Student: A tryptophan sits in a loop at this site on the bromodomain of human histone acetyltransferase KAT2B.

The target sequence is: RDPDQLYSTLKSILQQVKSHQSAWPFMEPVKRTEAPGYYEVIRFPMDLKTMSERLKNRYYVSKKLFMADLQRVFTNCKEYNPPESEYYKCANILEKFFFSKIKEA

The starting 88-residue minibinder is: MSEEMKKKVVENNISLVREELEDLRETDDPDERKIIVEQVGEALKMIEKYNPKIFEDERVRRLAKEALRTGDPKVLEELAKILEELAQ

The predicted pose of the binder on its target:
């Protein structure tokens, strides 16, 4: 509705997600040296730093675009990592937190 | 939560304080500045939760209170430097 209100709402949500105790795996793009084969498996990488840059550039003209990118972060993690890994667990926790915040907005 | 994970959460939230400082320097809008200060407060709460020793430092307690009260970027920059030093 109001572009400045949308921006402020999405900034608040993104900062809360980034501040969350389960966000640490997703803060920056995956480094090839730390995850060999990652970019051969994951076609559409996404991370919270890239999302912050997109937000500042006003790329998120809708909640749908924002949700799509954040959901990509979680989907990529669940595709690459085994379900019992700490990374997979973090993705589940942060996803639930995110959905609670986006519902309220 | 492991000590390694606690350290990462603290480091991430200090980095968020730095990010909010840069945003604060770039805006004159009072409503946006209020939101930025609010987000700084949330990041500081996470730092205290996962490394309470940092908040035993009197400089940290003093500067955090002043930064949240005033929204002064100079105060926040000094706080961020000390937080980074203590988190090493």
């Amino acid at each position: 509705r109001d572009p400045d209100q949308l921006y402020s709402t999405l900034k608040s949500i993104l900062q809360q997600v980034k501040s969350h105790q389960s966000a640490w795996p997703f803060m920056e793009p995956v480094k090839r040296t730390e995850a060999p084969g990652y970019y051969e498996v994951i076609r559409f990488p996404m991370d919270l730093k890239t999302m912050s840059e997109r937000l500042k550039n006003r790329y998120y003209v809708s909640k749908k675009l924002f949700m799509a990118d954040l959901q990509r972060v979680f989907t990529n993690c669940k595709e690459y990592n085994p379900p019992e890994s700490e990374y997979y667990k973090c993705a589940n926790i942060l996803e639930k937190f995110f959905f609670s915040k986006i519902k309220e907005a | 939560m492991s000590e390694e994970m606690k350290k990462k959460v603290v480091e991430n939230n200090i980095s968020l304080v730095r990010e909010e400082l840069e945003d604060l320097r770039e805006t004159d809008d009072p409503d946006e500045r209020k939101i930025i200060v609010e987000q700084v407060g949330e990041a500081l709460k996470m730092i205290e939760k996962y490394n309470p020793k940092i908040f035993e430092d009197e400089r940290v307690r003093r500067l955090a209170k002043e930064a949240l009260r005033t929204g002064d970027p100079k105060v926040l920059e000094e706080l961020a430097k000390i937080l980074e030093e203590l988190a090493q």

How do they meet?

Tutor: That tryptophan, target Trp24, lies against binder Met5 and Lys8. Further along the binder's first helix, Asn13 hydrogen-bonds to target Ser19, while Glu19, Glu20 and Asp23 pair with target lysines. The second helix also touches the site. All structures and binding changes here are predictions, not measurements.

Student: How does the binder swap Met5→Phe/Val9→Lys/Leu16→Glu affect recognition of the target?

Tutor: Predicted recognition suffers badly. The original side chains cover target Trp24, Gln21 and Lys18, among others. Adding charges may spoil that packing, but no reliable pose emerges.

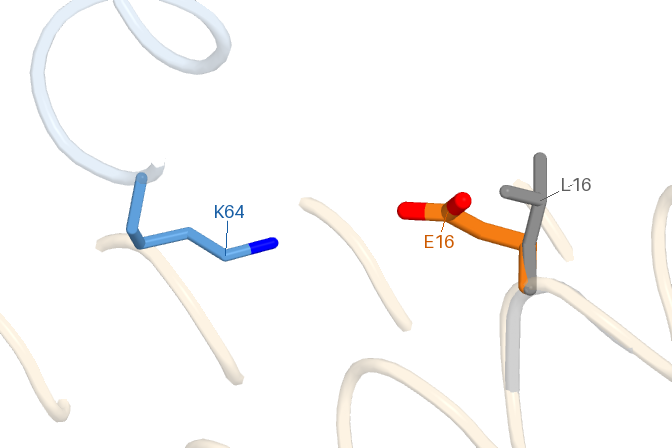
Leu16→Glu near target Lys64, with the old binder overlaid on the new pose, the old side chain gray, the new orange and the target's residues blue. In every panel, a dashed line is a polar contact in that particular model; the text follows the consensus of the predictions, so the two can differ.

Student: Is the Asp23→Glu/Gln39→Asp/Glu42→Asp candidate a stronger binder?

Tutor: No, it's predicted to be weaker. Asp39 gains a salt bridge to target Lys11, but position 23 loses its bridge to target Lys56, which may outweigh the gain.

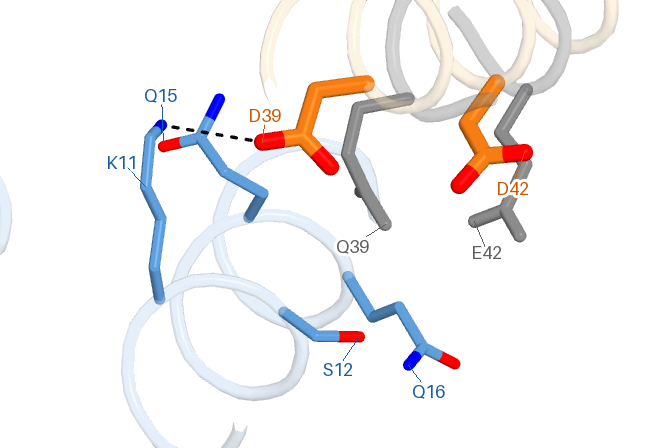
Gln39→Asp/Glu42→Asp with target Lys11, Gln15 and Gln16.

Student: Tighter or looser binding after Asn12→Phe/Asn13→Gln/Asp23→Gln?

Tutor: Looser, as modelled, with no dependable pose. Neutral Gln23 cannot form salt bridges, and the longer Gln13 may miss target Ser19.

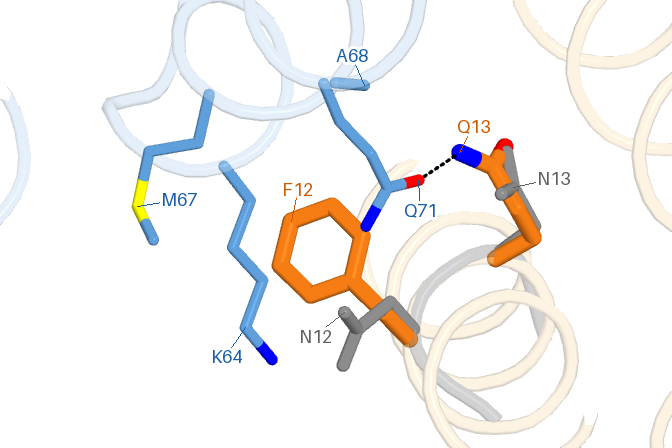
Asn12→Phe/Asn13→Gln, overlaid near target Lys64, Met67 and Gln71.

Student: Which direction does affinity move with Ile35→Asp/Gln39→Phe/Ala43→His?

Tutor: Upward in the prediction, making this the current lead. On the second helix, Gln39 touches only target Gln15, whereas the broad phenylalanine ring also covers target Lys11 and Ser12. Positions 35 and 43 still only graze the surface, though no swap can be credited alone.

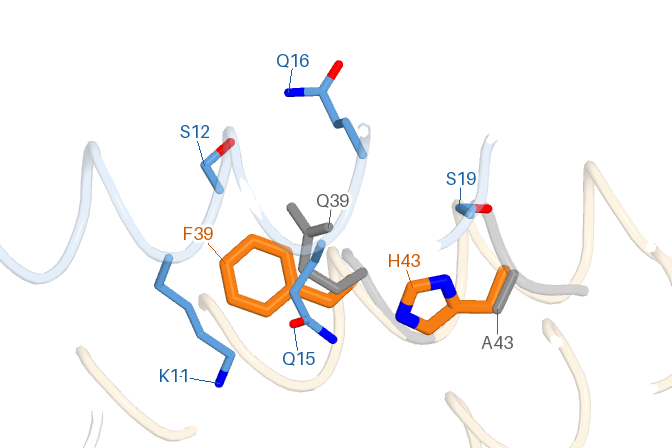
Gln39→Phe/Ala43→His with target Lys11, Ser12, Gln15 and Ser19.

Student: How does Asn12→Leu/Asn13→Thr/Asp23→Gln change affinity?

Tutor: It probably lowers it sharply, and the computed pose is uncertain. Again, the residues holding target Met27, Ser19, Lys11 and Lys56 are replaced together, suggesting that some of those contacts matter.

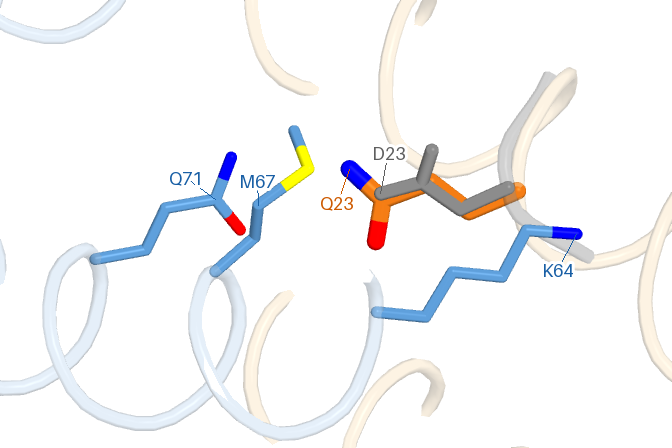
Asp23→Gln, overlaid near target Lys64, Met67 and Gln71.

Student: So if I introduce Leu16→Val/Asp23→Glu/Phe39→Asp, does binding go down?

Tutor: Yes, predicted binding drops steeply. Smaller side chains could give up packing around target Lys18 and Ser12, but without a trustworthy pose that is conjecture.

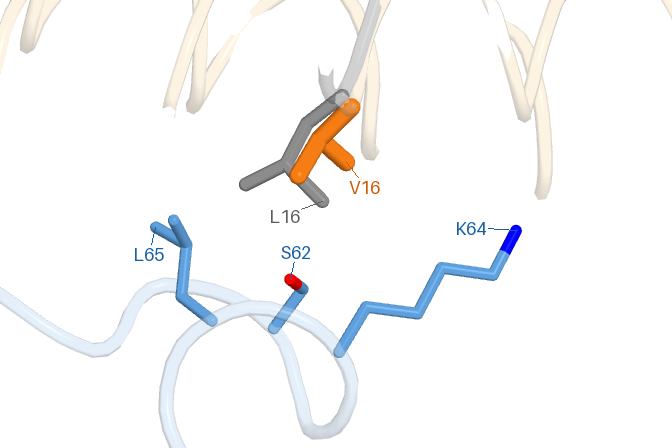
Leu16→Val, overlaid near target Ser62, Lys64 and Leu65.

Student: Could you help me understand how Glu20→Trp/Met46→Gln affects recognition?

Tutor: Modelled recognition suffers greatly, and no clear pose results. Met46 only brushes the target, whereas Glu20 bonds with target Lys11 and Gln15, so trading that acid for a bulky ring is the likelier cause.

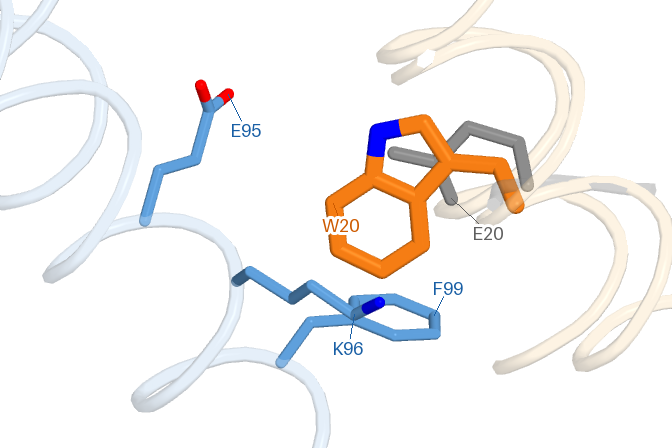
Glu20→Trp, overlaid near target Glu95, Lys96 and Phe99.

Student: Is Glu20→Gln/Tyr50→Ser a stronger binder?

Tutor: No, it's expected to be weaker. Gln20 loses the salt bridge to target Lys11 and the hydrogen bond to target Gln15, while little Ser50 no longer reaches target Gln21.

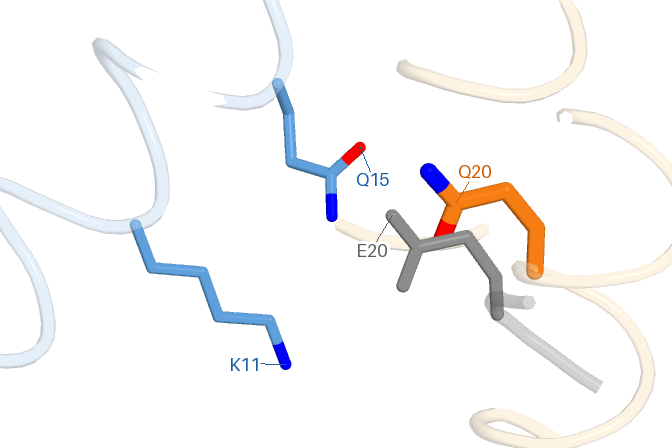
Glu20→Gln with target Lys11 and Gln15.

Student: Tighter or looser after Glu19→Tyr/Phe39→Asp?

Tutor: Much looser by prediction, with no settled pose. The swaps remove the charge paired with target Lys18 and the ring over target Lys11, Ser12 and Gln15; either could matter.

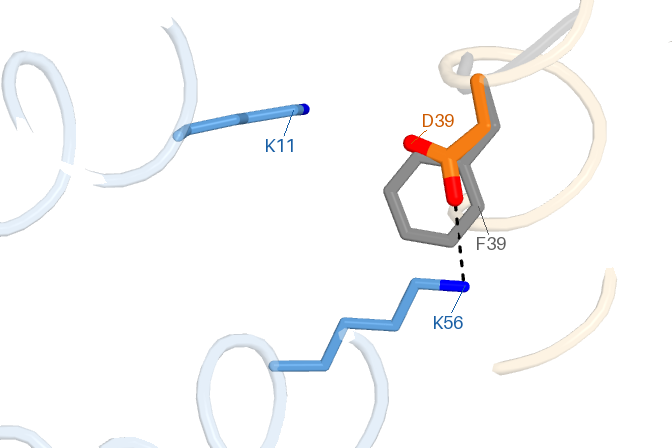
Phe39→Asp, overlaid near target Lys11 and Lys56.

Student: Which way does affinity move with Leu16→Asn/Asp29→Lys/Glu42→Met?

Tutor: Far upward, as computed, and this becomes the current lead. Asn16 stays against target Lys18 and adds a hydrogen bond to its backbone, which leucine's side chain cannot offer. Previously idle positions also engage: Met42 lies across target Gln15, Gln16 and Ser19, and Lys29, in a loop, pairs with target Asp4, although near the like-charged target Arg58. All may contribute.

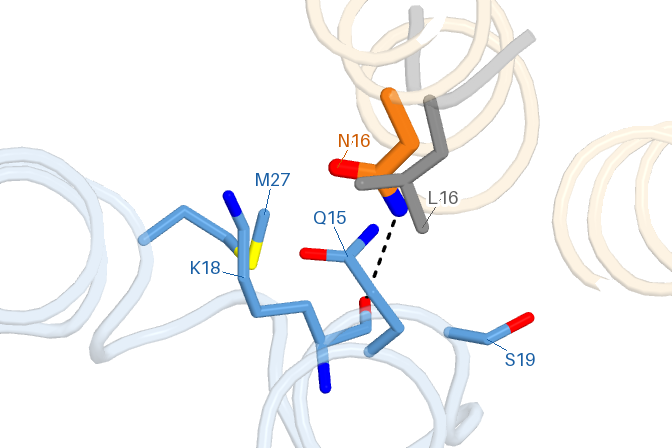
Leu16→Asn with target Gln15, Lys18, Ser19 and Met27.

Student: How does Asp35→Met/Phe55→Met/Arg69→Lys change affinity?

Tutor: It probably lowers it, by the prediction. Position 35 exchanges the hydrogen bond it now makes to target Ser8 for packing on target Ser8 and Lys11, perhaps a poor trade. The other positions make no lasting target contact.

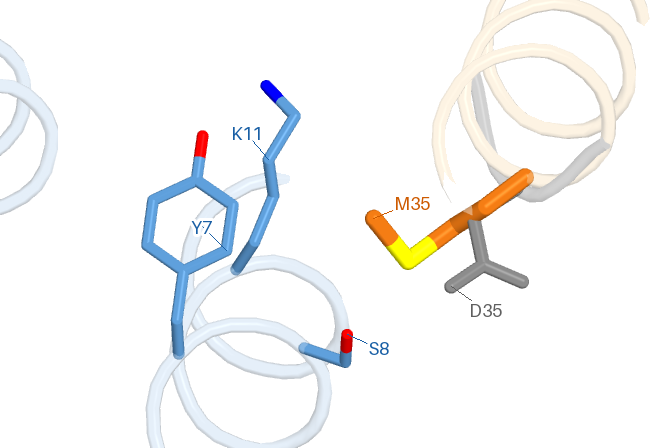
Asp35→Met with target Tyr7, Ser8 and Lys11.

Student: If I introduce Val37→Thr/Phe39→Asp/Tyr50→Phe, does binding go down?

Tutor: Yes, modelled binding drops. Phe50 still meets target Gln21, and position 37 stays off the interface. Asp39 keeps only target Gln15, and binder Lys29 lets go of target Asp4, which may explain the decline.

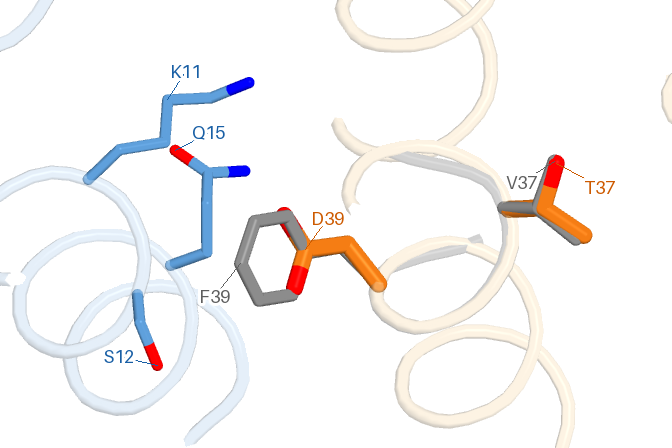
Val37→Thr/Phe39→Asp with target Lys11, Ser12 and Gln15.

Student: What does Phe39→Gln/Tyr50→Asn do to recognition?

Tutor: Predicted recognition improves slightly, so this is now the current lead. Rings give way to amides, with Gln39 hydrogen-bonding to target Lys11 and Asn50 to target Gln21. That plausibly suits this polar surface, though contacts with target Ser12, Ser52 and Arg58 are lost.

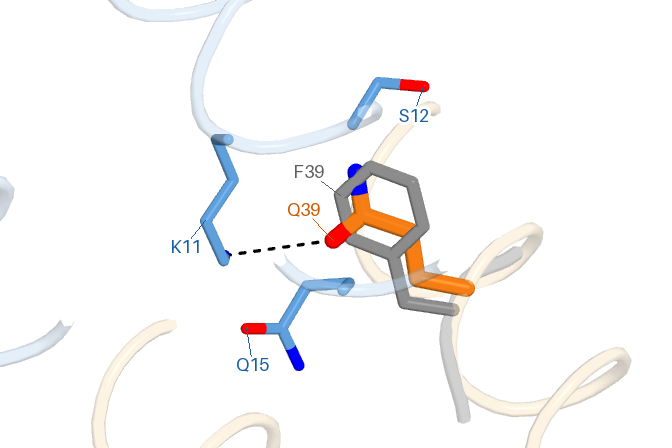
Phe39→Gln with target Lys11, Ser12 and Gln15.

Student: Is the Met1→Ser/Asn12→Trp/Met42→His candidate stronger?

Tutor: No, it's predicted to be far weaker, and its placement is unclear. Tryptophan may be too large beside target Met27, and histidine may fit target Gln15, Gln16 and Ser19 less well than flexible methionine.

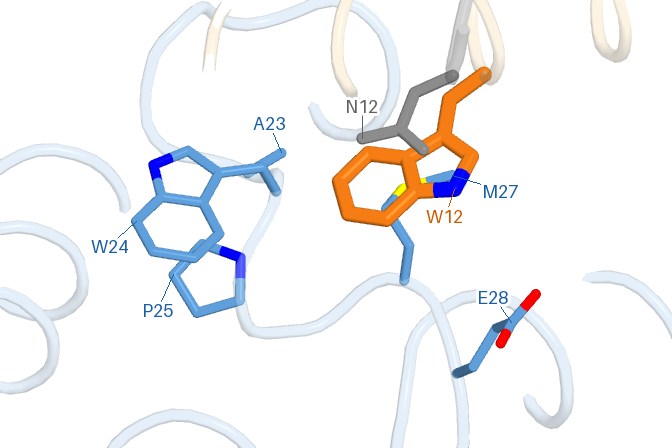
Asn12→Trp with target Trp24, Pro25 and Met27.

Student: Tighter or looser after Met1→Leu/Gln39→Asp/His43→Ala?

Tutor: Much looser, as computed. Leu1 still touches target Gln21, but Asp39 loses the hydrogen bond to target Lys11, and Ala43 loses the one His43 now makes to target Gln15. Those losses seem the likelier cause.

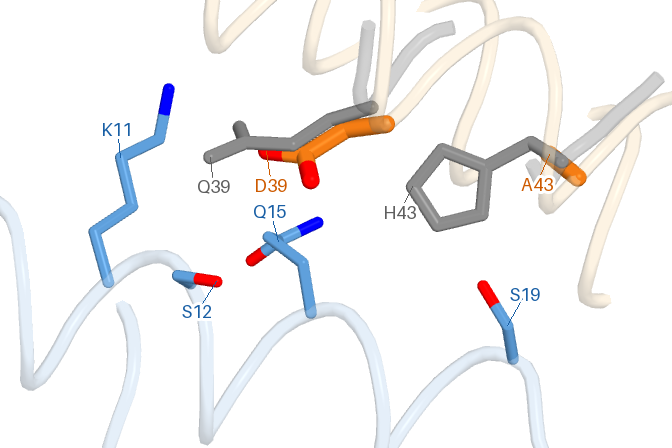
Gln39→Asp/His43→Ala with target Lys11, Gln15 and Ser19.

Student: Where does affinity go with Asn16→Leu/Gln39→Asn/Met42→Asp?

Tutor: Steeply downward in the prediction. Leu16 forfeits the backbone bond to target Lys18, while Asn39 and Asp42 merely skim the target helix, apparently too short to cover it.

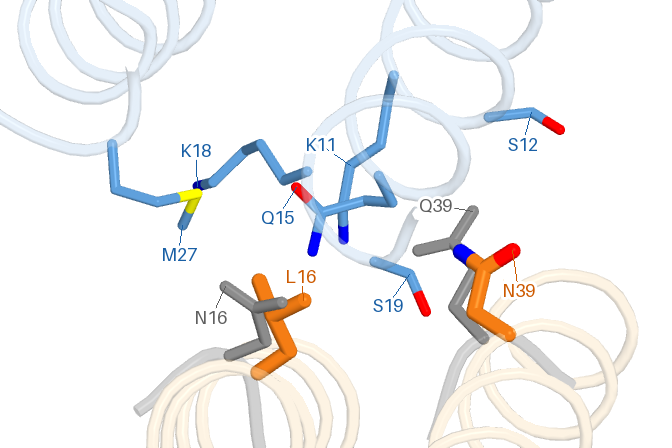
Asn16→Leu/Gln39→Asn with target Lys11, Gln15, Lys18 and Ser19.

Student: How does Val9→Ile/Arg59→Lys change affinity?

Tutor: It's expected to lower it greatly. Position 9 still meets target Gln21 and position 59 stays off the interface, so their own contacts don't explain it. Binder Asn13 loses its bond to the target Ser19 backbone, and binder Asn50 its bond to target Gln21; perhaps isoleucine's extra bulk shifts the fit.

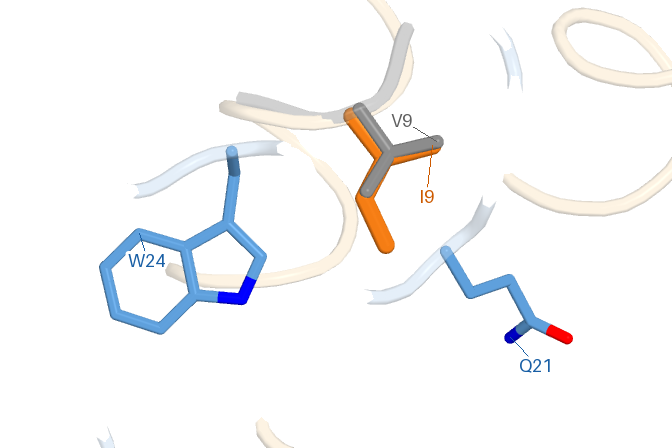
Val9→Ile with target Gln21 and Trp24.

Student: So with Met1→Leu/Asp35→Met/Asn50→Tyr, does binding go down?

Tutor: Yes, predicted binding drops. Tyr50 keeps the hydrogen bond to target Gln21, but Leu1 hardly reaches that residue, and Met35 again gives up the bond to target Ser8 for packing. Either loss may be responsible.

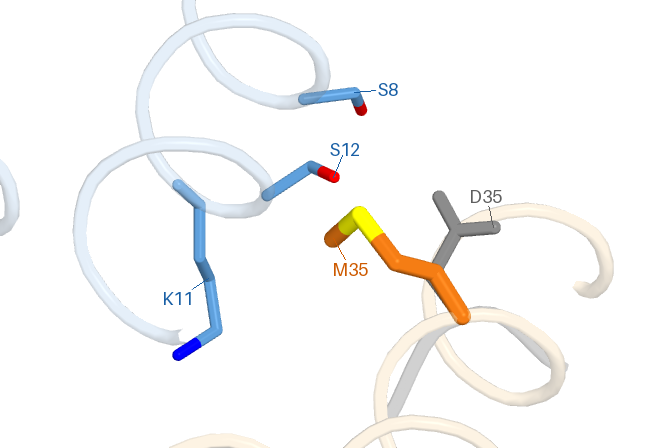
Asp35→Met with target Ser8, Lys11 and Ser12.

Student: Which design comes out best?

Tutor: The one carrying Leu16→Asn/Asp29→Lys/Ile35→Asp/Glu42→Met/Ala43→His/Tyr50→Asn, with Gln39 restored. It is predicted to bind far better than the start, with a confidently modelled interface.

Its sequence is: MSEEMKKKVVENNISNVREELEDLRETDKPDERKDIVEQVGMHLKMIEKNNPKIFEDERVRRLAKEALRTGDPKVLEELAKILEELAQ

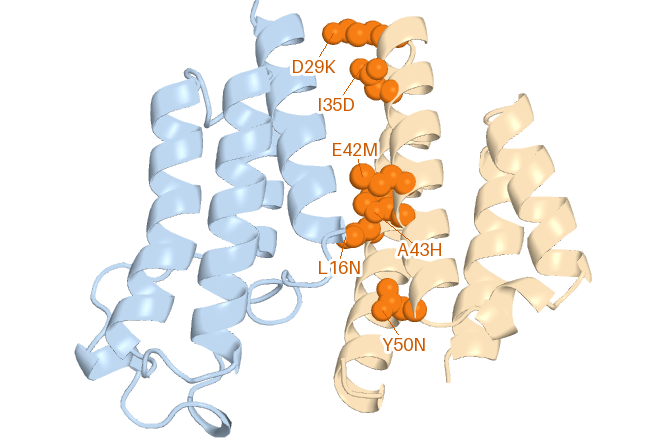
The final complex, with the target pale blue, the binder pale orange and side chains that differ from the start as orange spheres.

Student: What does this target want from a binder?

Tutor: On the binder's first helix, the predictions favor acids at 19, 20 and 23, facing target Lys18, Lys11 and Lys56, and asparagines at 13 and 16 that bond to the target backbone. Binder Met5, Val9 and Asn12 cover target Trp24, Gln21 and Met27 respectively, and the loop's Lys29 reaches target Asp4.

On the second helix, they favor Gln39, Met42 and His43, long enough to gather around target Gln15, with Phe39 a close alternative. Binder Asp35 and Asn50 add hydrogen bonds to target Ser8 and Gln21.

They disfavor candidates with short Asp or Asn at 39, methionine at 35, larger residues at 9 or 12, or replacements for Asn13, Glu20 or Asp23. Those swaps always come with others, so each warning is an inference from the pattern.